The target is a probable chorismate pyruvate-lyase from Psychromonas.

Target sequence: MFNQLLNIAASTQWQANISTQHCTQQVLSWLLDDSSLTNKLEGQCQEFNVQVKQQLNTNSTESTLSPYFPYPEKVLVREVLLYCDGVAHVFAQTEIPYSTLSDAQEKLANLGSESLGRVLFKNATLQRSKIEIAEFNIGSEIHAFSESLQQTCQHSLWARRSVFYIENKPLLVSEVFLPASGIYK

Starting nanobody, numbered sequentially along the chain: QLQLQESGPGLVKPSETLSLTCTVSGGSVSDKGAINRWIRQPPGKGLEWIGHIFHSGETYWNPSLENRVTISVDTSKNQFSLKLSSVTAADTAVYYCAYWVRVPDGNYWEVVDYRGQGTLVTVSS

Every structure and binding effect described here is computed rather than measured.

Problem 1. Does F54R reduce the binder's affinity for the target?

Solution. No, predicted affinity increases, and this variant becomes the reference, the design that the next step builds on and is compared with. In CDR2, Phe54 rests against target Lys169, whereas Arg54 only grazes target Asn168. The binder shifts: its Tyr60 moves from target Ser99 to Tyr71, and its Trp109 meets target Tyr165. The gain may come from this repositioning.

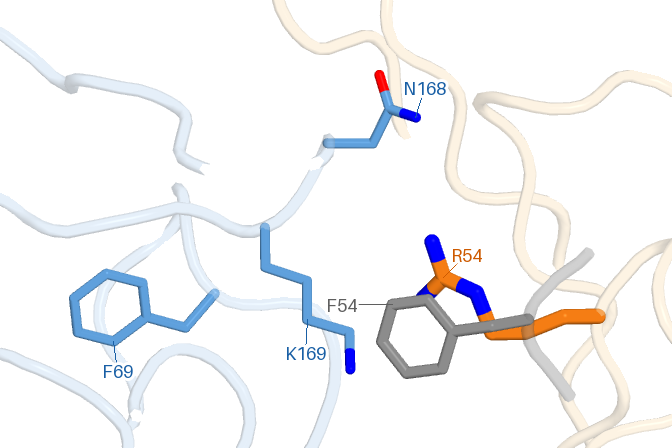
F54R near target Phe69, Asn168 and Lys169, with the old side chain gray, the new one orange and target residues blue. The close-ups each come from a single predicted structure, whose polar contacts are dashed; the discussion ignores those that don't recur across predictions.

Problem 2. Is R102F affinity-enhancing, affinity-reducing or affinity-neutral?

Solution. Strongly affinity-reducing in the prediction, so the reference stays. In CDR3, Arg102 hydrogen-bonds to target Gln127 and Asn168 and lies against Tyr165. A phenyl ring cannot supply those bonds, which may be why the variant has no reliable pose.

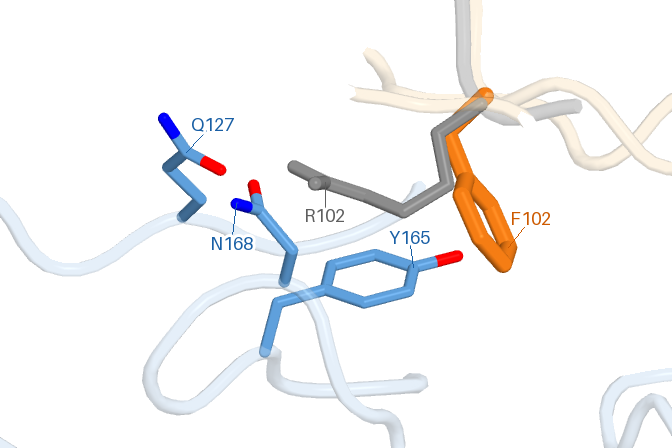
R102F overlaid on the reference pose, with target Gln127, Tyr165 and Asn168.

Problem 3. How do R54F and V111P together affect affinity: enhancing, neutral or detrimental?

Solution. Enhancing, as modelled, and both are carried forward. The restored Phe54 contacts target Ser99 and Lys169. In CDR3, Val111 only brushes target Pro67, Tyr68 and Tyr165, while Pro111 settles against Tyr68 and may stiffen the loop. This variant differs from the start only by V111P, so proline accounts for its advantage over the start.

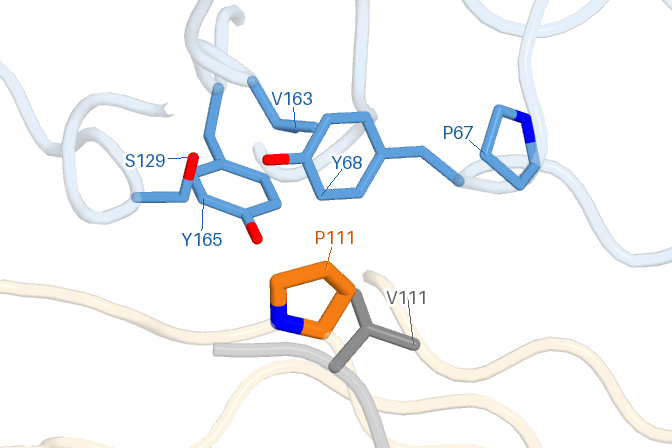
V111P with target Pro67, Tyr68 and Tyr165.

Problem 4. Could R102N give the binder a tighter hold on the target?

Solution. No, a much looser hold is predicted, and the reference stands. No dependable pose emerges. Asparagine can form hydrogen bonds, but it is uncharged and probably too short to reach target Gln127 and Asn168 as Arg102 does.

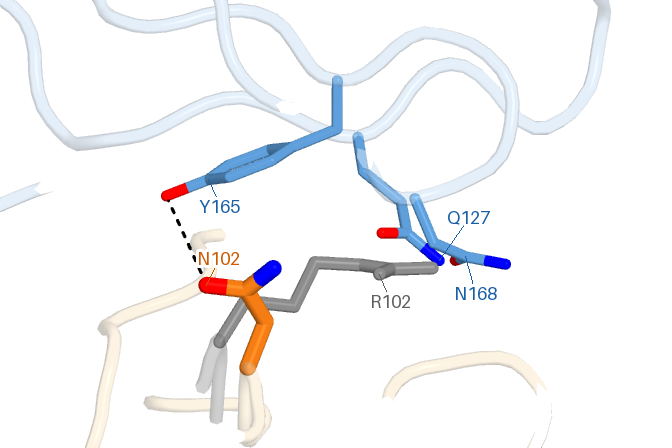
R102N with target Gln127, Tyr165 and Asn168.

Problem 5. Do Y60H, W100V and R102L make this a better binder?

Solution. No, a far worse one by prediction, and none is kept. In CDR2, His60 preserves the contact with target Ser99. In CDR3, Val100 touches target Tyr68 but lacks tryptophan's hydrogen bond to that residue's backbone and its packing against Pro70 and Pro170. Binder Leu102 lies against target Tyr68 and Tyr165 without arginine's hydrogen bonds. The pose shifts, and binder Asp105 loses its salt bridge to target Lys130. This step cannot apportion the blame.

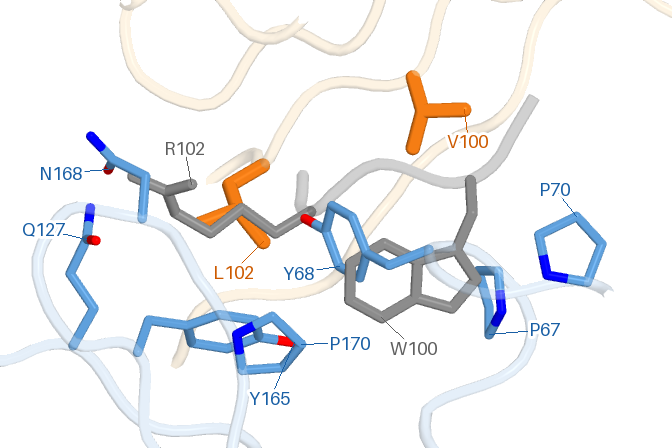
R102L and W100V with target Tyr68, Pro70, Gln127, Tyr165 and Asn168.

Problem 6. Does R37Y reduce the binder's affinity?

Solution. No, computed affinity seems steady, and the reference keeps Arg37. This CDR1 arginine contacts target Pro70 and Tyr71, while tyrosine contacts only Pro70, a difference that appears to matter little.

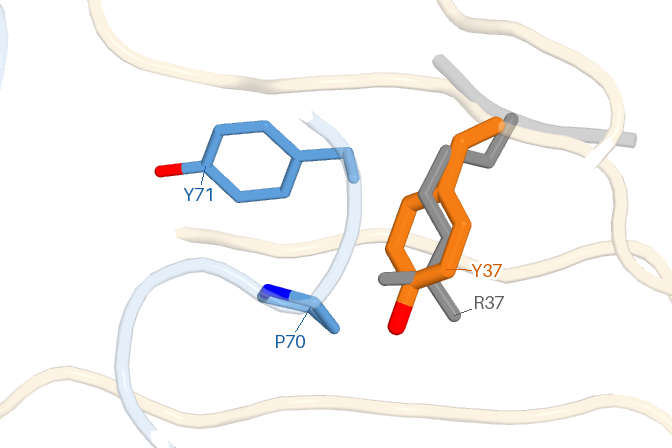
R37Y with target Pro70 and Tyr71.

Problem 7. Is E58K affinity-enhancing, affinity-reducing or affinity-neutral?

Solution. About neutral in the prediction, so Glu58 stays. This CDR2 glutamate forms a salt bridge with target Lys169 but sits near the negatively charged target Asp103. Lysine gives up the bridge and scarcely reaches Asp103. Losing an attraction and relieving a repulsion may cancel out.

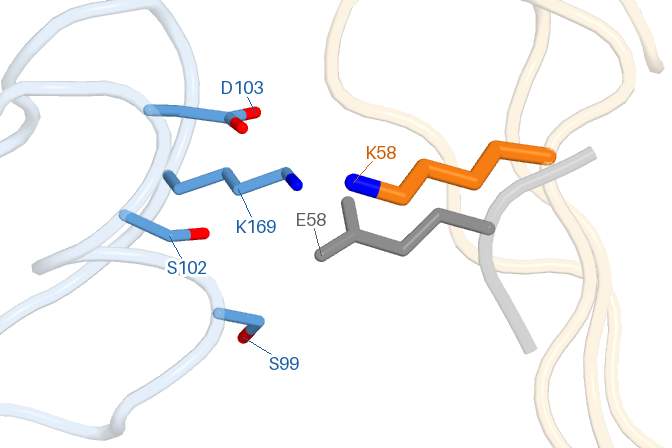
E58K with target Ser99, Ser102, Asp103 and Lys169.

Problem 8. Is the combined effect of E58S, D105I and Y108R enhancing, neutral or detrimental?

Solution. Severely detrimental to predicted affinity, and the reference is unchanged. The variant cannot be placed reliably, so only the old contacts offer clues. Binder Glu58 and Asp105 pair with target Lys169 and Lys130, respectively. In CDR3, Tyr108 hydrogen-bonds to target Asp34 and lies along Arg128, Ser129 and Lys130. Removing acids and adding an arginine plausibly suits this positively charged surface poorly.

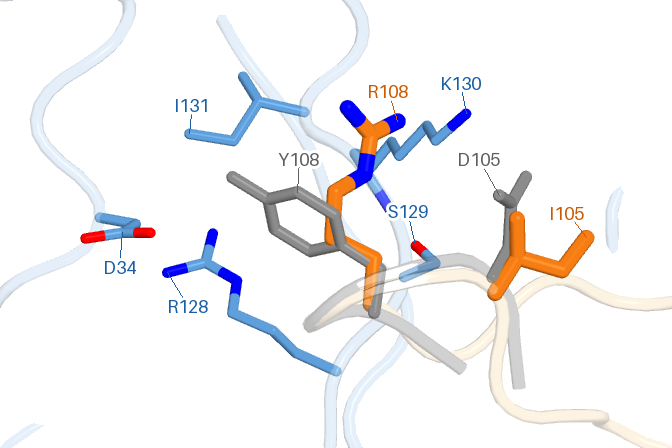
Y108R and D105I overlaid on the reference pose, with target Asp34, Arg128, Ser129 and Lys130.

Problem 9. Could R102L with W109F tighten the binder's hold?

Solution. No, the expected hold is far looser, and neither is kept. There is no trustworthy pose to inspect. In the reference, CDR3 Trp109 rests on target Gln127 and Tyr165 while its backbone pairs with target Arg128 and Ser129. Phenylalanine offers a smaller ring, but losing the polar tip of binder Arg102 could be enough to explain the result.

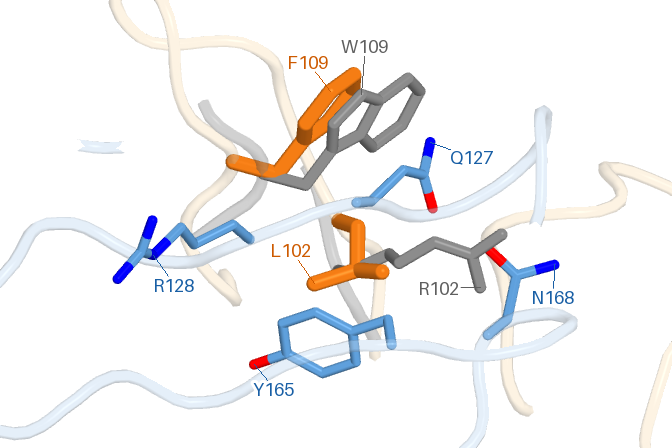
W109F and R102L with target Gln127, Arg128, Tyr165 and Asn168.

Problem 10. Do H52L, R102K and D113W make this a better binder?

Solution. Yes, they are predicted to, and this variant becomes the reference. Binder Lys102 keeps the positive charge and still hydrogen-bonds to target Gln127 and Asn168, though no longer to the latter's backbone. In CDR3, Asp113 hardly meets target Pro70, whereas Trp113 covers Pro70 and Tyr71. In CDR2, position 52 trades target Tyr71 for Ser99. Binder Arg37 also gains a salt bridge to target Glu73. Ring-on-ring packing by Trp113 is a plausible contributor, but no substitution is tested alone.

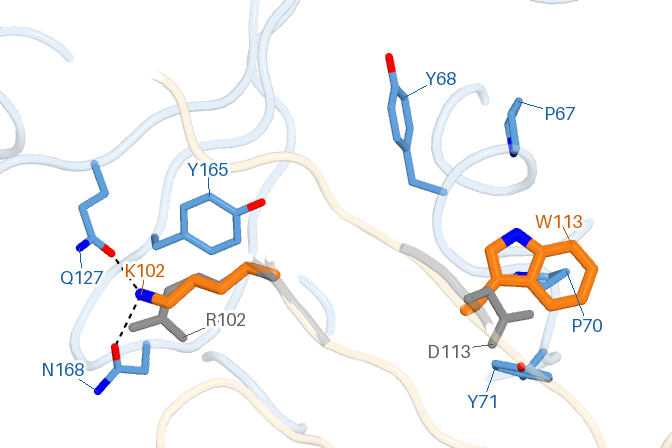
R102K and D113W with target Pro70, Tyr71, Gln127 and Asn168.

Problem 11. Do K102M and W109N reduce the binder's affinity?

Solution. Yes, modelled affinity falls sharply, and the reference stays. Binder Met102 contacts target Ser129 and Tyr165 but makes none of lysine's hydrogen bonds. Binder Asn109 merely skims target residues 128 to 130, without tryptophan's packing or backbone pairing. Either loss could matter.

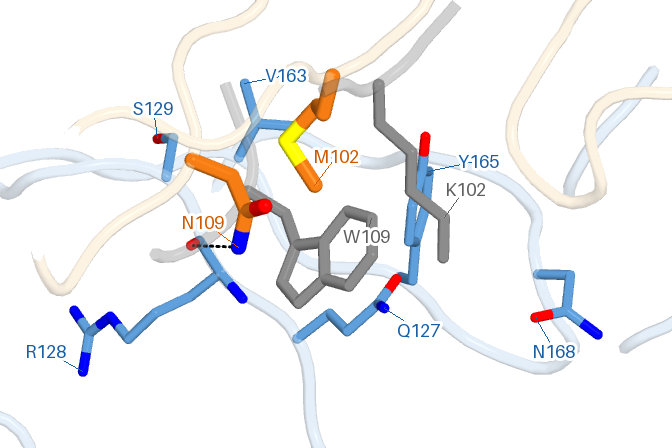
W109N and K102M with target Gln127, Arg128, Ser129, Tyr165 and Asn168.

Problem 12. Is K102Q with P111L affinity-enhancing, affinity-reducing or affinity-neutral?

Solution. Affinity-reducing, as computed, so neither is carried forward. Binder Gln102 still touches target Tyr165 and bonds to the Asn168 backbone, but lacks the charge and the bond to Gln127. Binder Leu111 leaves target Tyr68 for Tyr165 and Pro170, adding a backbone hydrogen bond to Tyr165. The new contacts apparently fail to offset the losses.

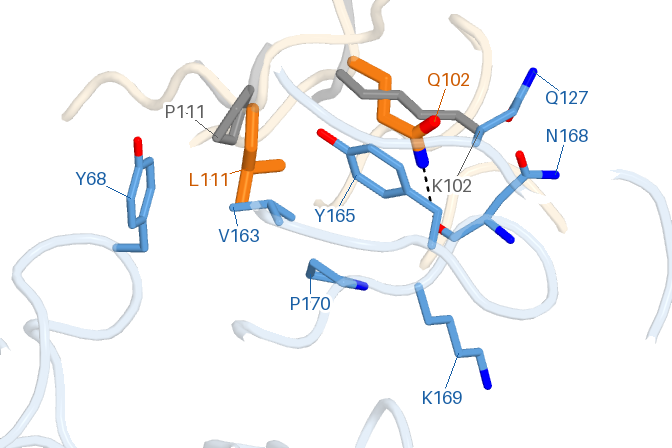
K102Q and P111L with target Tyr68, Gln127, Tyr165, Asn168 and Pro170.

Problem 13. How do I35R and W109I affect affinity: enhancing, neutral or detrimental?

Solution. Highly detrimental in the prediction, and the reference stands. The contacts do not readily explain this. Binder Ile109 retains tryptophan's partners, and CDR1 Arg35 stays against target Pro170 while adding hydrogen bonds to target Ser99 and Thr100. Losses elsewhere may contribute, including the bond from binder Glu58 to target Ser102.

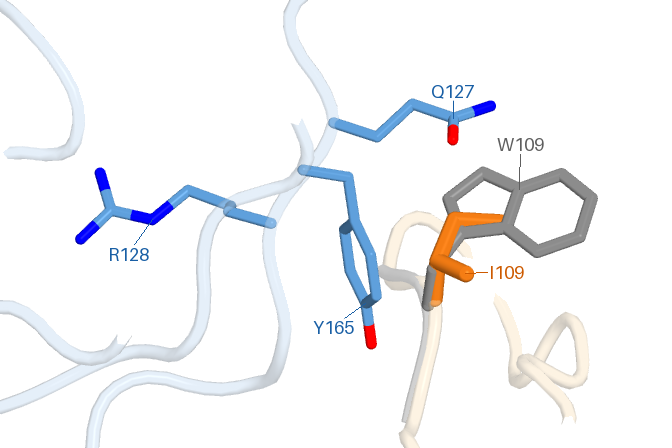
W109I with target Gln127, Arg128 and Tyr165.

Problem 14. Could Y108G with W113V give a tighter hold?

Solution. No, the predicted hold is looser, and neither is kept. Binder Gly108 has no ring to lay along target residues 128 to 130. Binder Val113 loses target Pro70 and Tyr71 and only brushes Tyr68. Reduced aromatic packing is the likely cost, though each position's share is unknown.

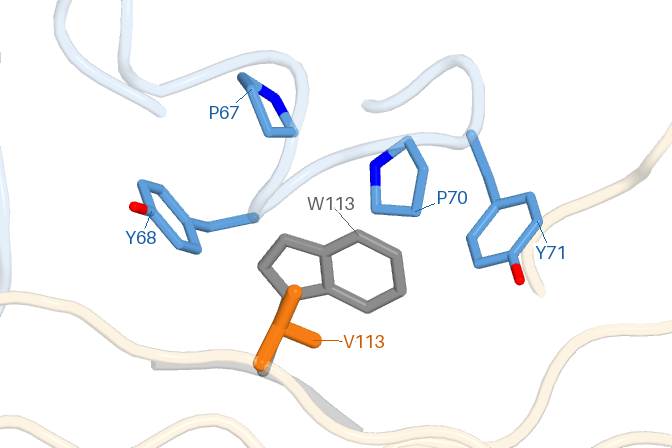
W113V with target Pro67, Tyr68, Pro70 and Tyr71.

Problem 15. Do K102L and Y108G make this a better binder?

Solution. No, a much worse one is predicted, and the reference stays. Binder Leu102 touches target Ser129 and Tyr165 but loses the bonds to Gln127 and Asn168. Binder Gly108 hardly reaches target Lys130, and neighbouring Trp109 swaps a backbone partner, target Arg128 for Lys130. Together the substitutions seem to disturb how CDR3 sits.

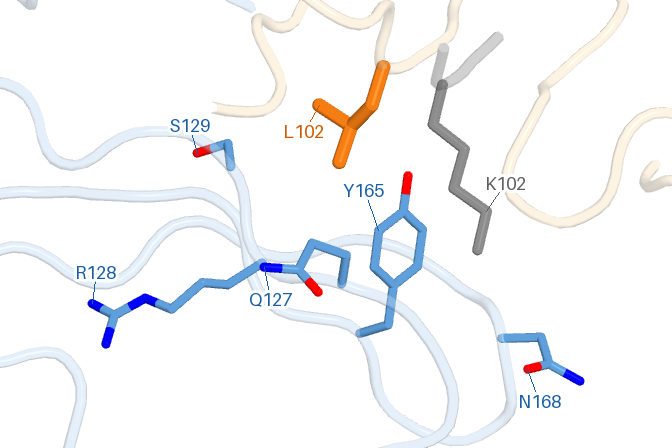
K102L with target Gln127, Ser129, Tyr165 and Asn168.

The best design is the variant from step 10, which differs from the start by H52L, R102K, V111P and D113W. It ranks far above the start, and its interface is predicted with confidence.

Final sequence: QLQLQESGPGLVKPSETLSLTCTVSGGSVSDKGAINRWIRQPPGKGLEWIGLIFHSGETYWNPSLENRVTISVDTSKNQFSLKLSSVTAADTAVYYCAYWVKVPDGNYWEPVWYRGQGTLVTVSS

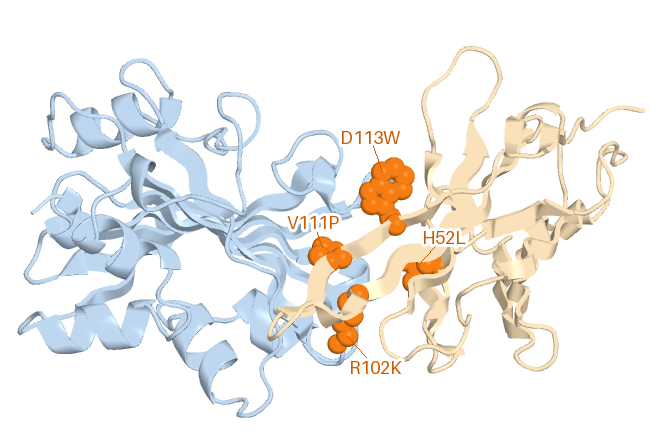
The final complex, with the target pale blue, the binder pale orange and side chains that differ from the start as orange spheres.

The predictions favor an interface led by CDR3. Binder position 102 prefers a long, positively charged hydrogen-bond donor, lysine or arginine, that reaches target Gln127 and Asn168. Along target residues 127 to 130, the favored designs keep acidic Asp105, aromatic Tyr108 and backbone-paired Trp109. Against target residues 68 to 71, they place the rings of Trp100, Pro111 and Trp113. Binder positions 37 and 58 appear more forgiving, accepting tyrosine and lysine, respectively.

The predictions argue most clearly against an uncharged side chain at binder position 102. On evidence from combined substitutions only, they also disfavor shrinking the aromatics at 100, 108, 109 and 113, placing arginine at 35, and making the binder more positive opposite target Arg128 and Lys130.